Substitutions in a Minibinder against a Ribbon-Helix-Helix Domain-Containing Protein

The target was a ribbon-helix-helix domain-containing protein from Pseudomonadota, and the binder was a minibinder, a small designed protein.

Target sequence: MTDISSIYHPPVKRSVEIAGHKTSISLEPLFWDWLRKVAEEEGIPINALVARIDVERIGADNPPGLAGAIRQWLAARALGRHGG

Starting binder sequence: SSEARKRQLLEQLVNMAYALGVIEEVDLEGVGEMTREEAHELLREMGRMVERRYPSEKQRRRIKKRLREMREALDEAFDEVAADAQ

In silico complex, binder last:
């Protein structure tokens, strides 16, 4: 059970490596937990899911940063607007 | 260790292949056994997928750059493992 104070938290920065390059992702713990949960549901490593979102992101006309893309991807999936 | 670095890069290669739709599942068990030749073949398949499935010139260019950088990092890691074995 999540109380209201646990959903509001500053971003937490974590380093990930994608295609041989280190990058930093700053996400609030709620979004880190959500991303981890989706990766578990899809049966893939979290870094595979991040790589997928990154590839989709760079095709947008005005791509957000990776952290923003992750938030948008998670929200779109939850709202049923995820096209693939 | 050079073996650990090679394994990390091979895991990233498999994750990227998944991201590009070349493979539908990610199984990292045994990934450290992938040979240089197998890694290069997977990279070539990924390059063909990029050309076939991604209509945006900008997206294709950015992905191809990542693939080249991945190949360079993998070749360096394979070379280091070979050097350590001498």
């Amino acid at each position: 059970m999540t109380d209201i104070s646990s959903i509001y938290h500053p971003p937490v920065k974590r380093s990930v490596e994608i295609a041989g390059h280190k990058t930093s992702i700053s996400l609030e713990p709620l979004f880190w937990d959500w991303l981890r949960k989706v990766a578990e549901e899809e049966g893939i490593p979290i870094n595979a899911l991040v790589a997928r979102i990154d590839v989709e992101r760079i095709g947008a006309d005005n791509p957000p940063g990776l952290a923003g893309a992750i938030r948008q991807w998670l929200a779109a999936r939850a709202l049923g607007r995820h096209g693939g | 260790s050079s073996e650990a670095r090679k394994r990390q890069l091979l895991e990233q290669l498999v994750n990227m292949a998944y991201a590009l739709g070349v493979i539908e599942e990610v199984d990292l068990e045994g990934v450290g056994e992938m040979t240089r030749e197998e890694a290069h073949e997977l990279l070539r398949e990924m390059g063909r997928m990029v050309e076939r499935r991604y209509p945006s010139e900008k997206q294709r260019r950015r992905i191809k750059k990542r693939l080249r950088e991945m190949r360079e990092a993998l070749d360096e890691a394979f070379d280091e493992v070979a050097a350590d074995a001498q």

All structures and all changes in binding described here were computed by a model that judges predicted interfaces; none was measured.

Variant 1. The substitutions Met16Trp and Leu20Asp were made together in helix 1 of the binder. Met16 had no steady contact with the target, whereas Leu20 lay against target Val55. The pair was predicted to render the binder far less potent at binding the target, and the starting design remained the incumbent. The model could not place the variant reliably, so no new contacts could be read. A plausible reason is that the charged aspartate was a poor partner for the hydrophobic Val55, although the bulky Trp16 may have contributed.

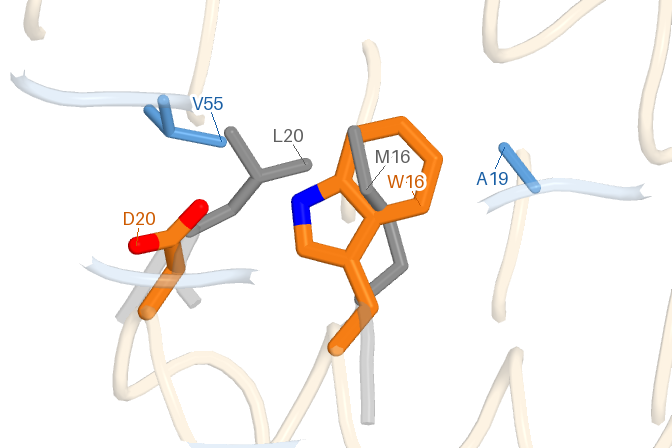
Met16Trp and Leu20Asp laid onto the earlier design's pose, with target Ala19 and Val55; the old side chains are gray, the new ones orange and the target's residues blue. In every panel, a dashed line is a polar contact in that particular model; the description keeps to bonds found in a majority of the models.

Variant 2. Arg5Trp and Asn15Arg also fell in helix 1. Arg5 of the binder formed a salt bridge with target Glu17, and Asn15 sat against target Asn47 and Ala48. Computed for Arg5Trp with Asn15Arg: much weaker binding to the target. The incumbent was unchanged. Again the predicted placement was too uncertain for contacts to be assigned. Tryptophan carries no charge to pair with Glu17, which may explain part of the loss, but the two substitutions were not separated.

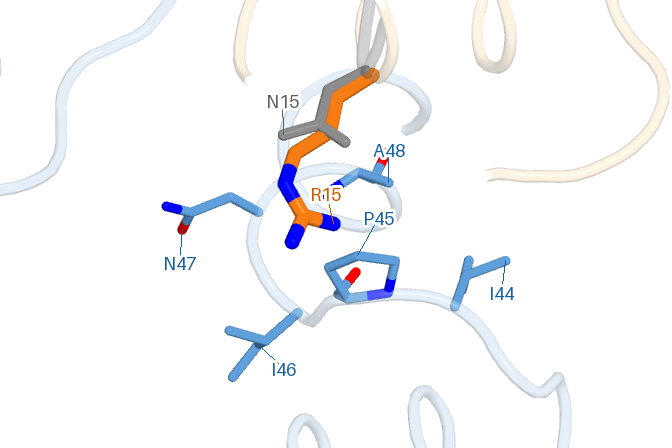
Asn15Arg laid onto the earlier design's pose, with target Ile44, Pro45, Ile46, Asn47 and Ala48.

Variant 3. His40Tyr lay in helix 2 of the binder and Glu69Asp in helix 3. His40 made no steady contact with the target; Glu69 hydrogen-bonded to target His21 and packed against it. The predicted outcome of His40Tyr with Glu69Asp for engagement of the target was an improvement, and both substitutions were carried into the new incumbent. Tyr40 still touched nothing on the target, while Asp69 kept both interactions with His21. Binder Tyr18 gained a hydrogen bond to target Arg52. Aspartate is shorter than glutamate but has the same charge, which probably explains why the His21 contact survived; the contacts do not show which substitution brought the gain.

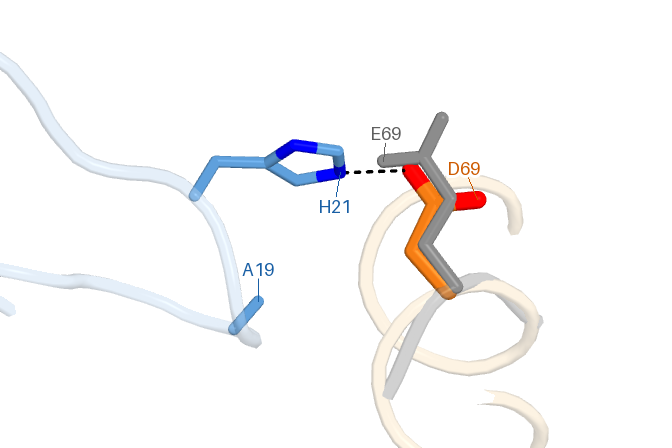
Glu69Asp, with target Ala19 and His21.

Variant 4. Arg5Glu and Arg7Ser were placed near the start of helix 1. Arg5 held the salt bridge with target Glu17, and Arg7 had no steady contact. Variant Arg5Glu/Arg7Ser was annotated as affinity-lowering by the model, and the incumbent stood. Neither new residue made a steady contact with the target. The likely reason is that Glu5 put a negative charge where a positive one had faced the negative Glu17.

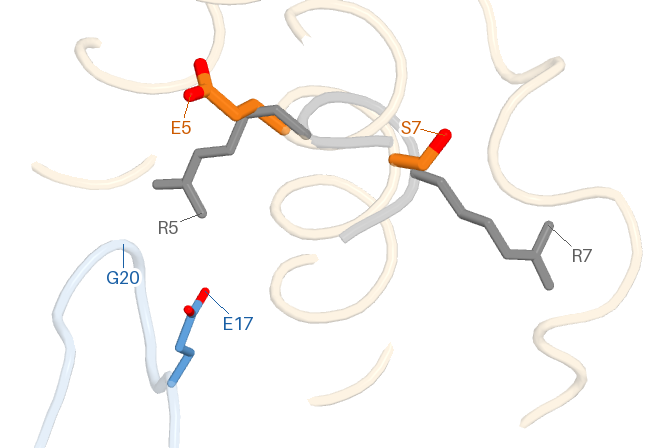
Arg5Glu and Arg7Ser, with target Glu17 and Gly20.

Variant 5. Tyr54Trp changed a loop residue that packed on target Val55. Arg66Glu changed a helix 3 residue that packed on target Ala19 and Ile58 and formed a salt bridge with target Asp54, despite lying near the like-charged Arg57. Together they were predicted to render the binder far less potent at binding the target, and neither was retained. Trp54 kept the Val55 contact, but Glu66 now lay close to Asp54, a residue of its own charge. The binder also shifted: Ile63 gained packing on target Ile58, while Asn15, Tyr18 and Leu28 lost contacts with Asn47, Ala48 and Pro45 respectively. Repulsion between Glu66 and Asp54 is the simplest inference.

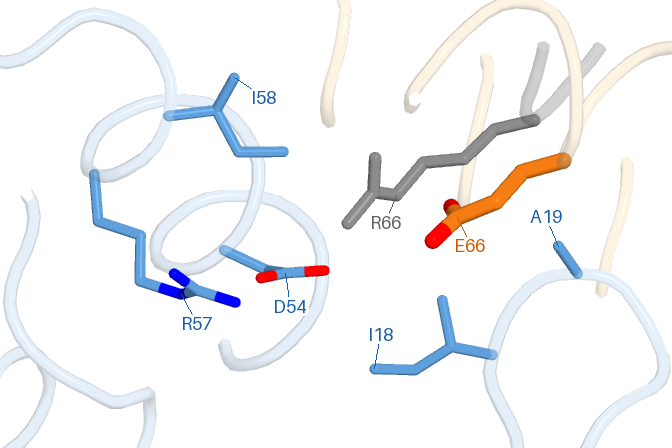
Arg66Glu, with target Ile18, Ala19, Asp54, Arg57 and Ile58.

Variant 6. Ile63Trp and Met70Ile were both in helix 3. In the incumbent, Ile63 packed on target Val55 and Met70 on target Ala19. Computed for Ile63Trp with Met70Ile: much weaker binding to the target. The incumbent was kept. No trustworthy placement was obtained, so the fate of either contact is unknown. Tryptophan is far larger than isoleucine and may not have fitted beside Val55, but the part played by Met70Ile cannot be excluded.

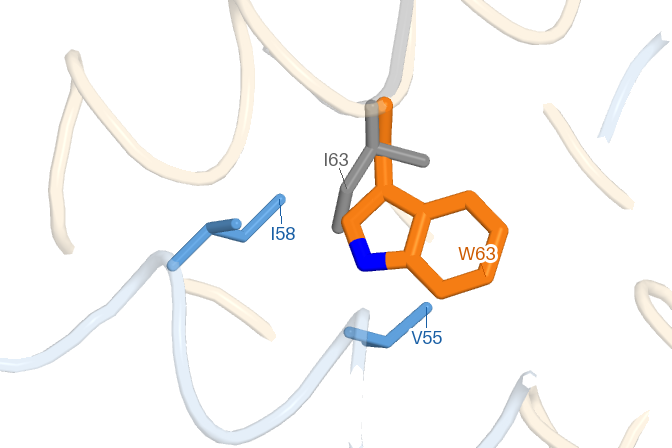
Ile63Trp laid onto the earlier design's pose, with target Val55 and Ile58.

Variant 7. Gln12Asn was made in helix 1 and Arg62Met in helix 3. The side chain of Gln12 hydrogen-bonded to target Glu17 and to the backbone of Ala19 and Gly20, and it also packed on Glu17. Arg62 hydrogen-bonded to the backbone of target Ile58 and packed on that residue. The predicted outcome of Gln12Asn with Arg62Met for engagement of the target was a loss, and the incumbent remained. Asn12 kept the packing on Glu17 and the bond to the Gly20 backbone only; Met62 kept its packing but not its hydrogen bond. Binder Gln8 gained a hydrogen bond to Glu17, evidently without making up the difference. Fewer polar contacts from both positions probably account for the decline.

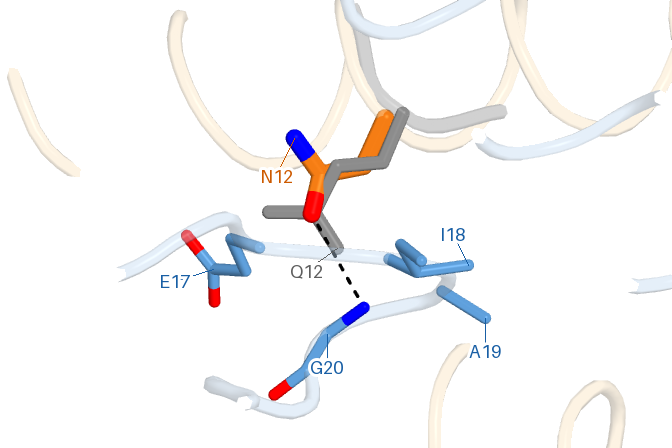
Gln12Asn, with target Glu17, Ile18, Ala19 and Gly20.

Variant 8. Arg5Leu and Leu20Arg were made in helix 1, removing the arginine paired with target Glu17 and the leucine packed on target Val55. Variant Arg5Leu/Leu20Arg was annotated by the model as strongly affinity-lowering and was not adopted. Leu5 had no steady contact, whereas Arg20 still packed on Val55. The pose moved, bringing Leu9 onto Ala19, Gln12 onto Ala51 and Asn15 onto Ile44, but Gln12 lost its contacts with Glu17 and its bond to the Gly20 backbone. Loss of the salt bridge is a likely contributor, since leucine is uncharged.

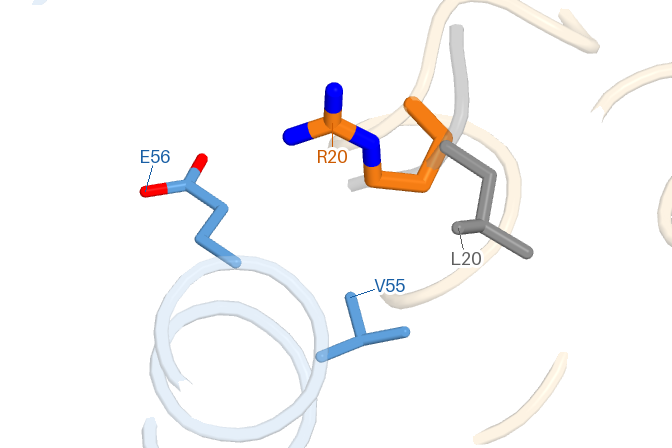
Leu20Arg, with the old binder laid onto the new pose and target Val55 and Glu56 drawn.

Variant 9. Gln59Met and Met70Arg were made in helix 3. The side chain of Gln59 hydrogen-bonded to the backbone of target Val55 and packed on Ile58 and Gly59; Met70 packed on target Ala19. The pair was predicted to render the binder far less potent at binding the target, leaving the incumbent in place. The variant could not be positioned with confidence. Methionine cannot replace the hydrogen bond of the glutamine side chain, which may be one cause; Met70Arg may be another.

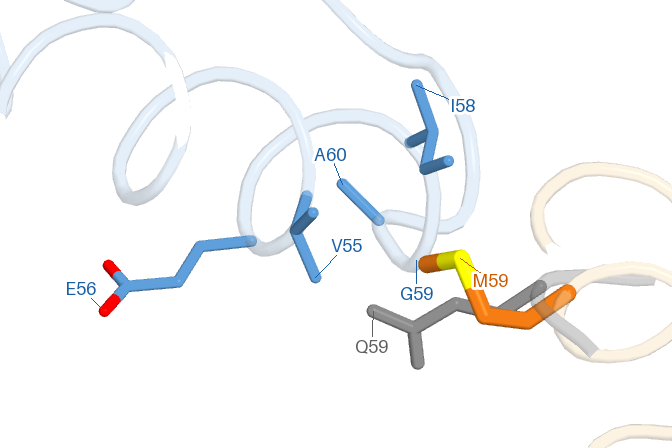
Gln59Met laid onto the earlier design's pose, with target Val55, Glu56, Ile58, Gly59 and Ala60.

Variant 10. Arg5Lys, in helix 1, replaced the partner of target Glu17 with another positively charged residue, while Glu57Ala, in helix 3, altered a position without steady target contact. Computed for Arg5Lys with Glu57Ala: much weaker binding to the target. The incumbent was retained. Lys5 made no steady contact in the model, so the salt bridge was lost although the charge was kept. That loss fits the direction of the result, but the contacts do not explain its size.

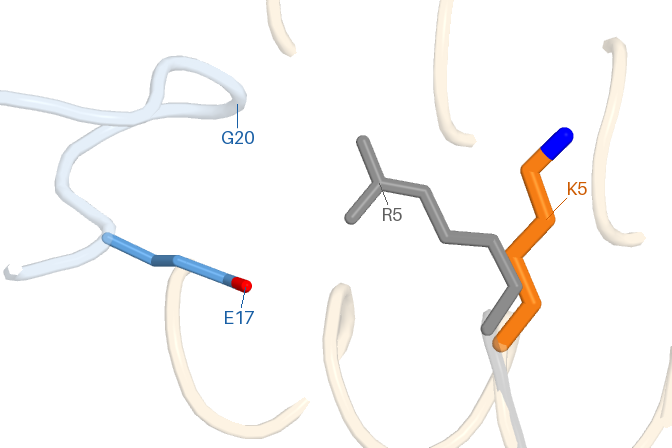
Arg5Lys, with target Glu17 and Gly20.

Variant 11. Leu9Ile, in helix 1, altered a residue with only marginal contact with target Gly20. Arg66Glu, in helix 3, again replaced the arginine that packed on Ala19 and Ile58 and paired with Asp54. The predicted outcome of Leu9Ile with Arg66Glu for engagement of the target was a large loss, and the incumbent did not change. Ile9 had no steady contact, and Glu66 lay near the like-charged Asp54. Gln12 lost its bond to the Ala19 backbone, and Arg62 lost its bond to the Ile58 backbone and came close to the like-charged target Arg57. As before, the reversed charge beside Asp54 is the probable cause.

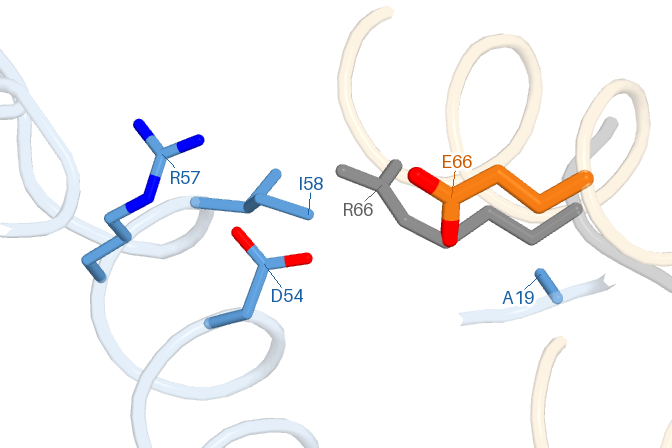
Arg66Glu, with target Ala19, Asp54, Arg57 and Ile58.

Variant 12. Tyr54Glu, in the loop, replaced the aromatic residue packed on target Val55, and Arg66Gly removed the helix 3 side chain that paired with Asp54 and packed on Ala19 and Ile58. Variant Tyr54Glu/Arg66Gly was annotated by the model as strongly affinity-lowering, and neither substitution was kept. Its placement was too doubtful to yield contacts. Glycine has no side chain with which to form a salt bridge, a sufficient reason for some loss, though Tyr54Glu may have added to it.

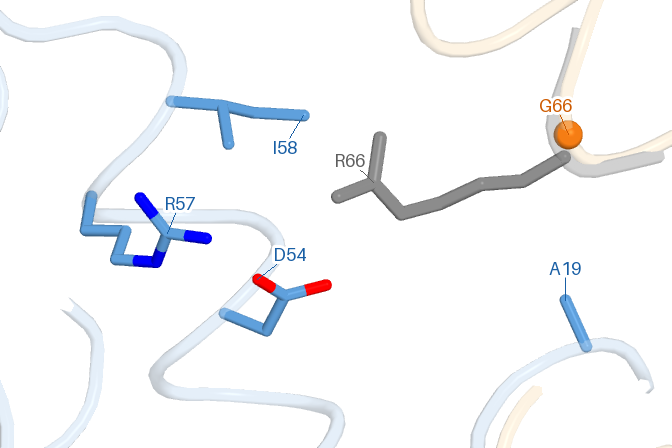
Arg66Gly laid onto the earlier design's pose, with target Ala19, Asp54, Arg57 and Ile58.

Variant 13. Ala19Asp was made in helix 1, where binder Ala19 packed on target Ala51 and Arg52. Val26Trp was made in a loop, where Val26 packed on target Ile44 and Pro45. The pair was predicted to render the binder far less potent at binding the target, and the incumbent persisted. No reliable pose emerged. Both new side chains were larger than those they replaced, so crowding is a reasonable but unproven explanation.

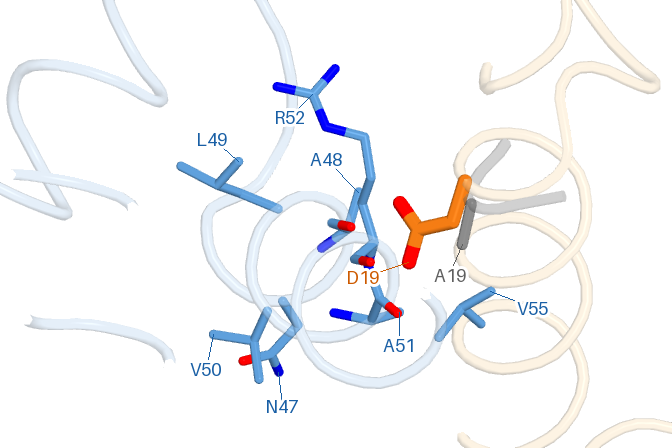
Ala19Asp laid onto the earlier design's pose, with target Asn47, Ala48, Leu49, Val50, Ala51, Arg52 and Val55.

Variant 14. Gln12Asn and Asn15Val were made in helix 1. Gln12 engaged target Glu17 and the backbone of Ala19 and Gly20, and Asn15 packed on target Asn47 and Ala48. Computed for Gln12Asn with Asn15Val: much weaker binding to the target. The incumbent was unaltered. Asn12 retained only marginal contact with its former partners, and Val15 packed on Ala48 alone. In a shifted pose, the backbone of Tyr18 bonded to Arg52, and Tyr54 bonded to the Val55 backbone and packed on Gly59 rather than Val55. The Arg5 salt bridge and Leu28's packing on Pro45 disappeared. The shorter Asn12 may have reached its partners less well.

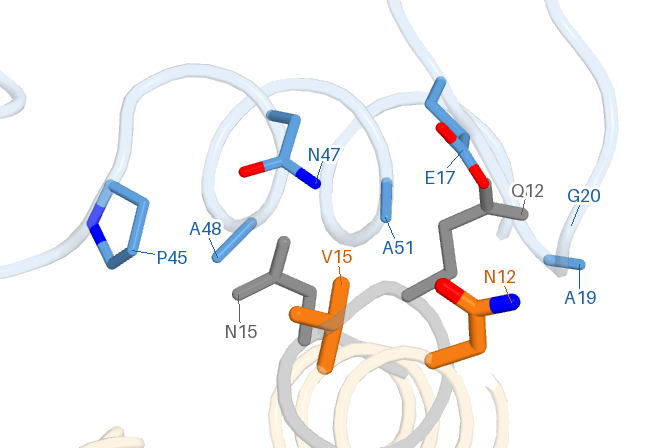
Gln12Asn and Asn15Val, with target Glu17, Ala19, Gly20, Pro45, Asn47, Ala48 and Ala51.

Variant 15. Tyr18Asp, in helix 1, replaced a residue that packed on target Ile44, Ala48 and Arg52 and hydrogen-bonded to Arg52. Gln59Trp, in helix 3, replaced the glutamine bonded to the Val55 backbone and packed on Ile58 and Gly59. The predicted outcome of Tyr18Asp with Gln59Trp for engagement of the target was a large loss, and the incumbent held. Asp18 made no steady contact, and Trp59 packed only on Val55. The pose shifted; Ile63 gained Ile58, but Gln12 lost its contacts with Glu17 and the Gly20 backbone. Aspartate lacks the large aromatic ring of tyrosine, which probably accounts for the packing lost at position 18.

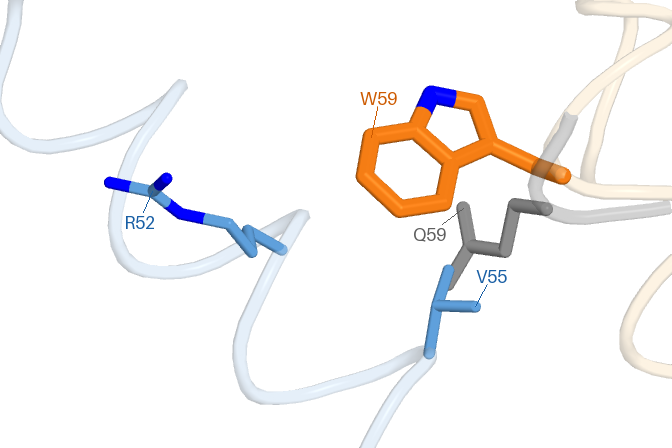
Gln59Trp, with the old binder laid onto the new pose and target Arg52 and Val55 drawn.

Variant 16. Arg52Glu, in helix 2 of the binder, and Lys65Arg, in helix 3, both altered residues without steady target contact. Variant Arg52Glu/Lys65Arg was annotated as affinity-enhancing by the model, and both substitutions joined His40Tyr and Glu69Asp in the new incumbent. The new residues did not touch the target either, but the pose shifted. Glu11 came to pack on Pro45, and Gln12 packed on Ala51 and bonded to the backbone of Glu17, giving up its earlier contacts with the Glu17 side chain and the Gly20 backbone. The contacts do not reveal why the two distant substitutions helped.

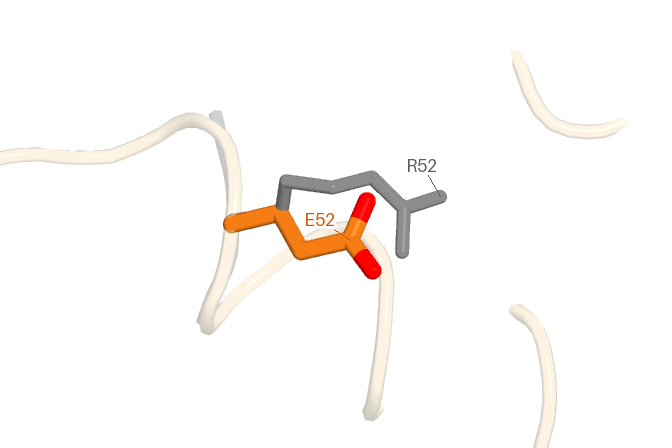
Arg52Glu, with the old binder laid onto the new pose; no target residue is close enough to be drawn.

Variant 17. Asn15Gln was made in helix 1 and Met70Asp in helix 3. In the new incumbent, Asn15 packed on target Ala48 and Arg52 and hydrogen-bonded to Arg52, while Met70 packed on target Ala19. The pair was predicted to render the binder far less potent at binding the target, and it was not carried forward. Gln15 kept the bond to Arg52 and packed on Ile44 and Ala48, but Asp70 had only slight contact with Ala19. Gln8 gained a hydrogen bond to and packing on Asn47, and binder Ala19 moved from Val55 to Glu56; Met16 lost Ala51. A charged aspartate is a poorer partner than methionine for Ala19, which may explain part of the loss.

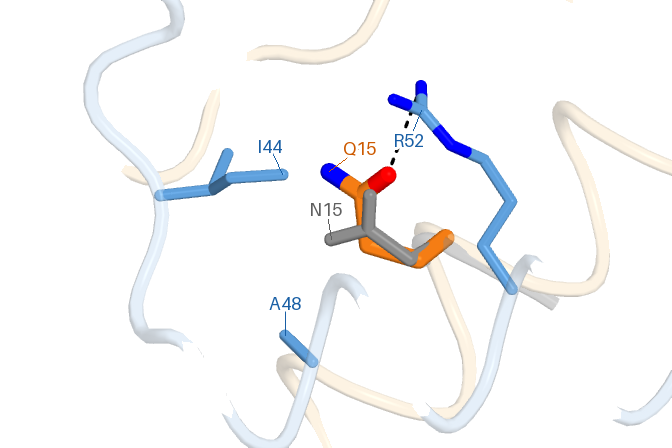
Asn15Gln, with target Ile44, Ala48 and Arg52.

Variant 18. Arg66Asp and Asp69Gln were made in helix 3. Arg66 paired with target Asp54 and packed on Ile58, near the like-charged Arg57; Asp69 packed on target His21. Computed for Arg66Asp with Asp69Gln: much weaker binding to the target. The incumbent was therefore retained. Asp66 packed on Ala19 without the salt bridge, and Gln69 had only marginal contact with Ala19 and His21. The pose shifted, restoring Gln12's contacts with Glu17 and the Gly20 backbone but losing its bond to the Glu17 backbone, the Arg5 salt bridge and Glu11's packing on Pro45. Loss of positive charge opposite Asp54 is the likeliest single reason.

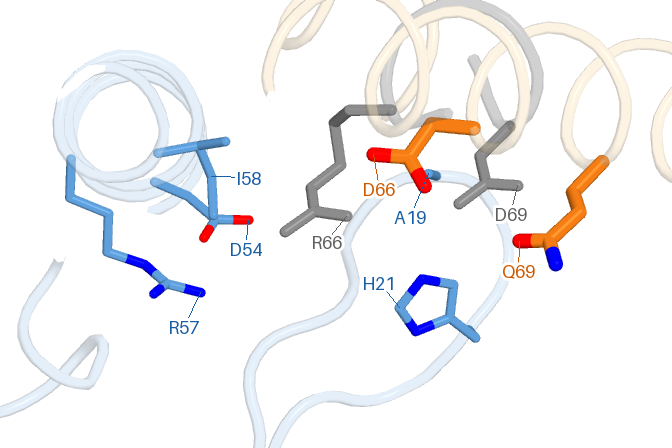
Arg66Asp and Asp69Gln, with target Ala19, His21, Asp54, Arg57 and Ile58.

The best design overall was the incumbent from variant 16, which combined His40Tyr, Glu69Asp, Arg52Glu and Lys65Arg. It was predicted to bind far better than the starting design.

Final binder sequence: SSEARKRQLLEQLVNMAYALGVIEEVDLEGVGEMTREEAYELLREMGRMVEERYPSEKQRRRIKRRLRDMREALDEAFDEVAADAQ

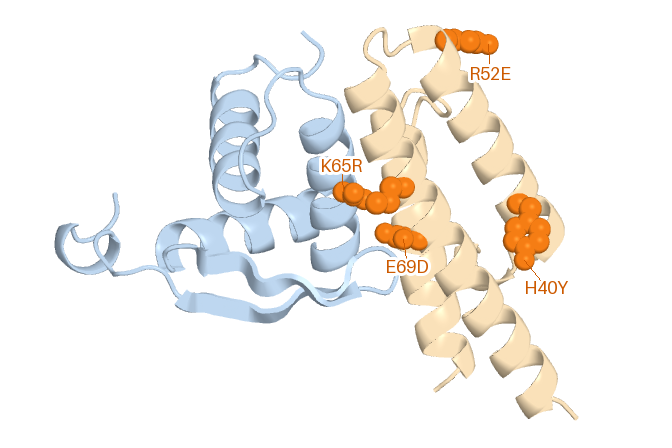
The whole final complex, with the target pale blue, the binder pale orange and the side chains that differ from the start shown as orange spheres.

The predictions favored a binder that engaged this target through helices 1 and 3, with loop residues adding contacts. Two arginines stood out. Arg5 faced target Glu17 and Arg66 faced target Asp54; every replacement tried at either position accompanied a predicted loss, including lysine at position 5. Charge reversal at these sites is best avoided, although each replacement was tested alongside another substitution.

Between these charges, the target appeared to want close-fitting, largely hydrophobic side chains: Leu20 and Ile63 near Val55 and Ile58, and Met70 on Ala19. Charged replacements at positions 20 and 70, and tryptophan at position 63, appeared only in weakened variants. Gln12 and Gln59 supplied polar contacts, including bonds to the target's backbone, and their replacements also coincided with losses. Asn15 and Tyr18, near Ala48 and Arg52, likewise seemed worth preserving, but none of these effects was isolated. At position 69, a short acidic residue beside His21 was compatible with improvement, whereas glutamine there accompanied a loss.

Finally, both predicted gains included substitutions that never touched the target. Positions outside the interface therefore merit exploration, even though the contacts cannot say why those changes helped.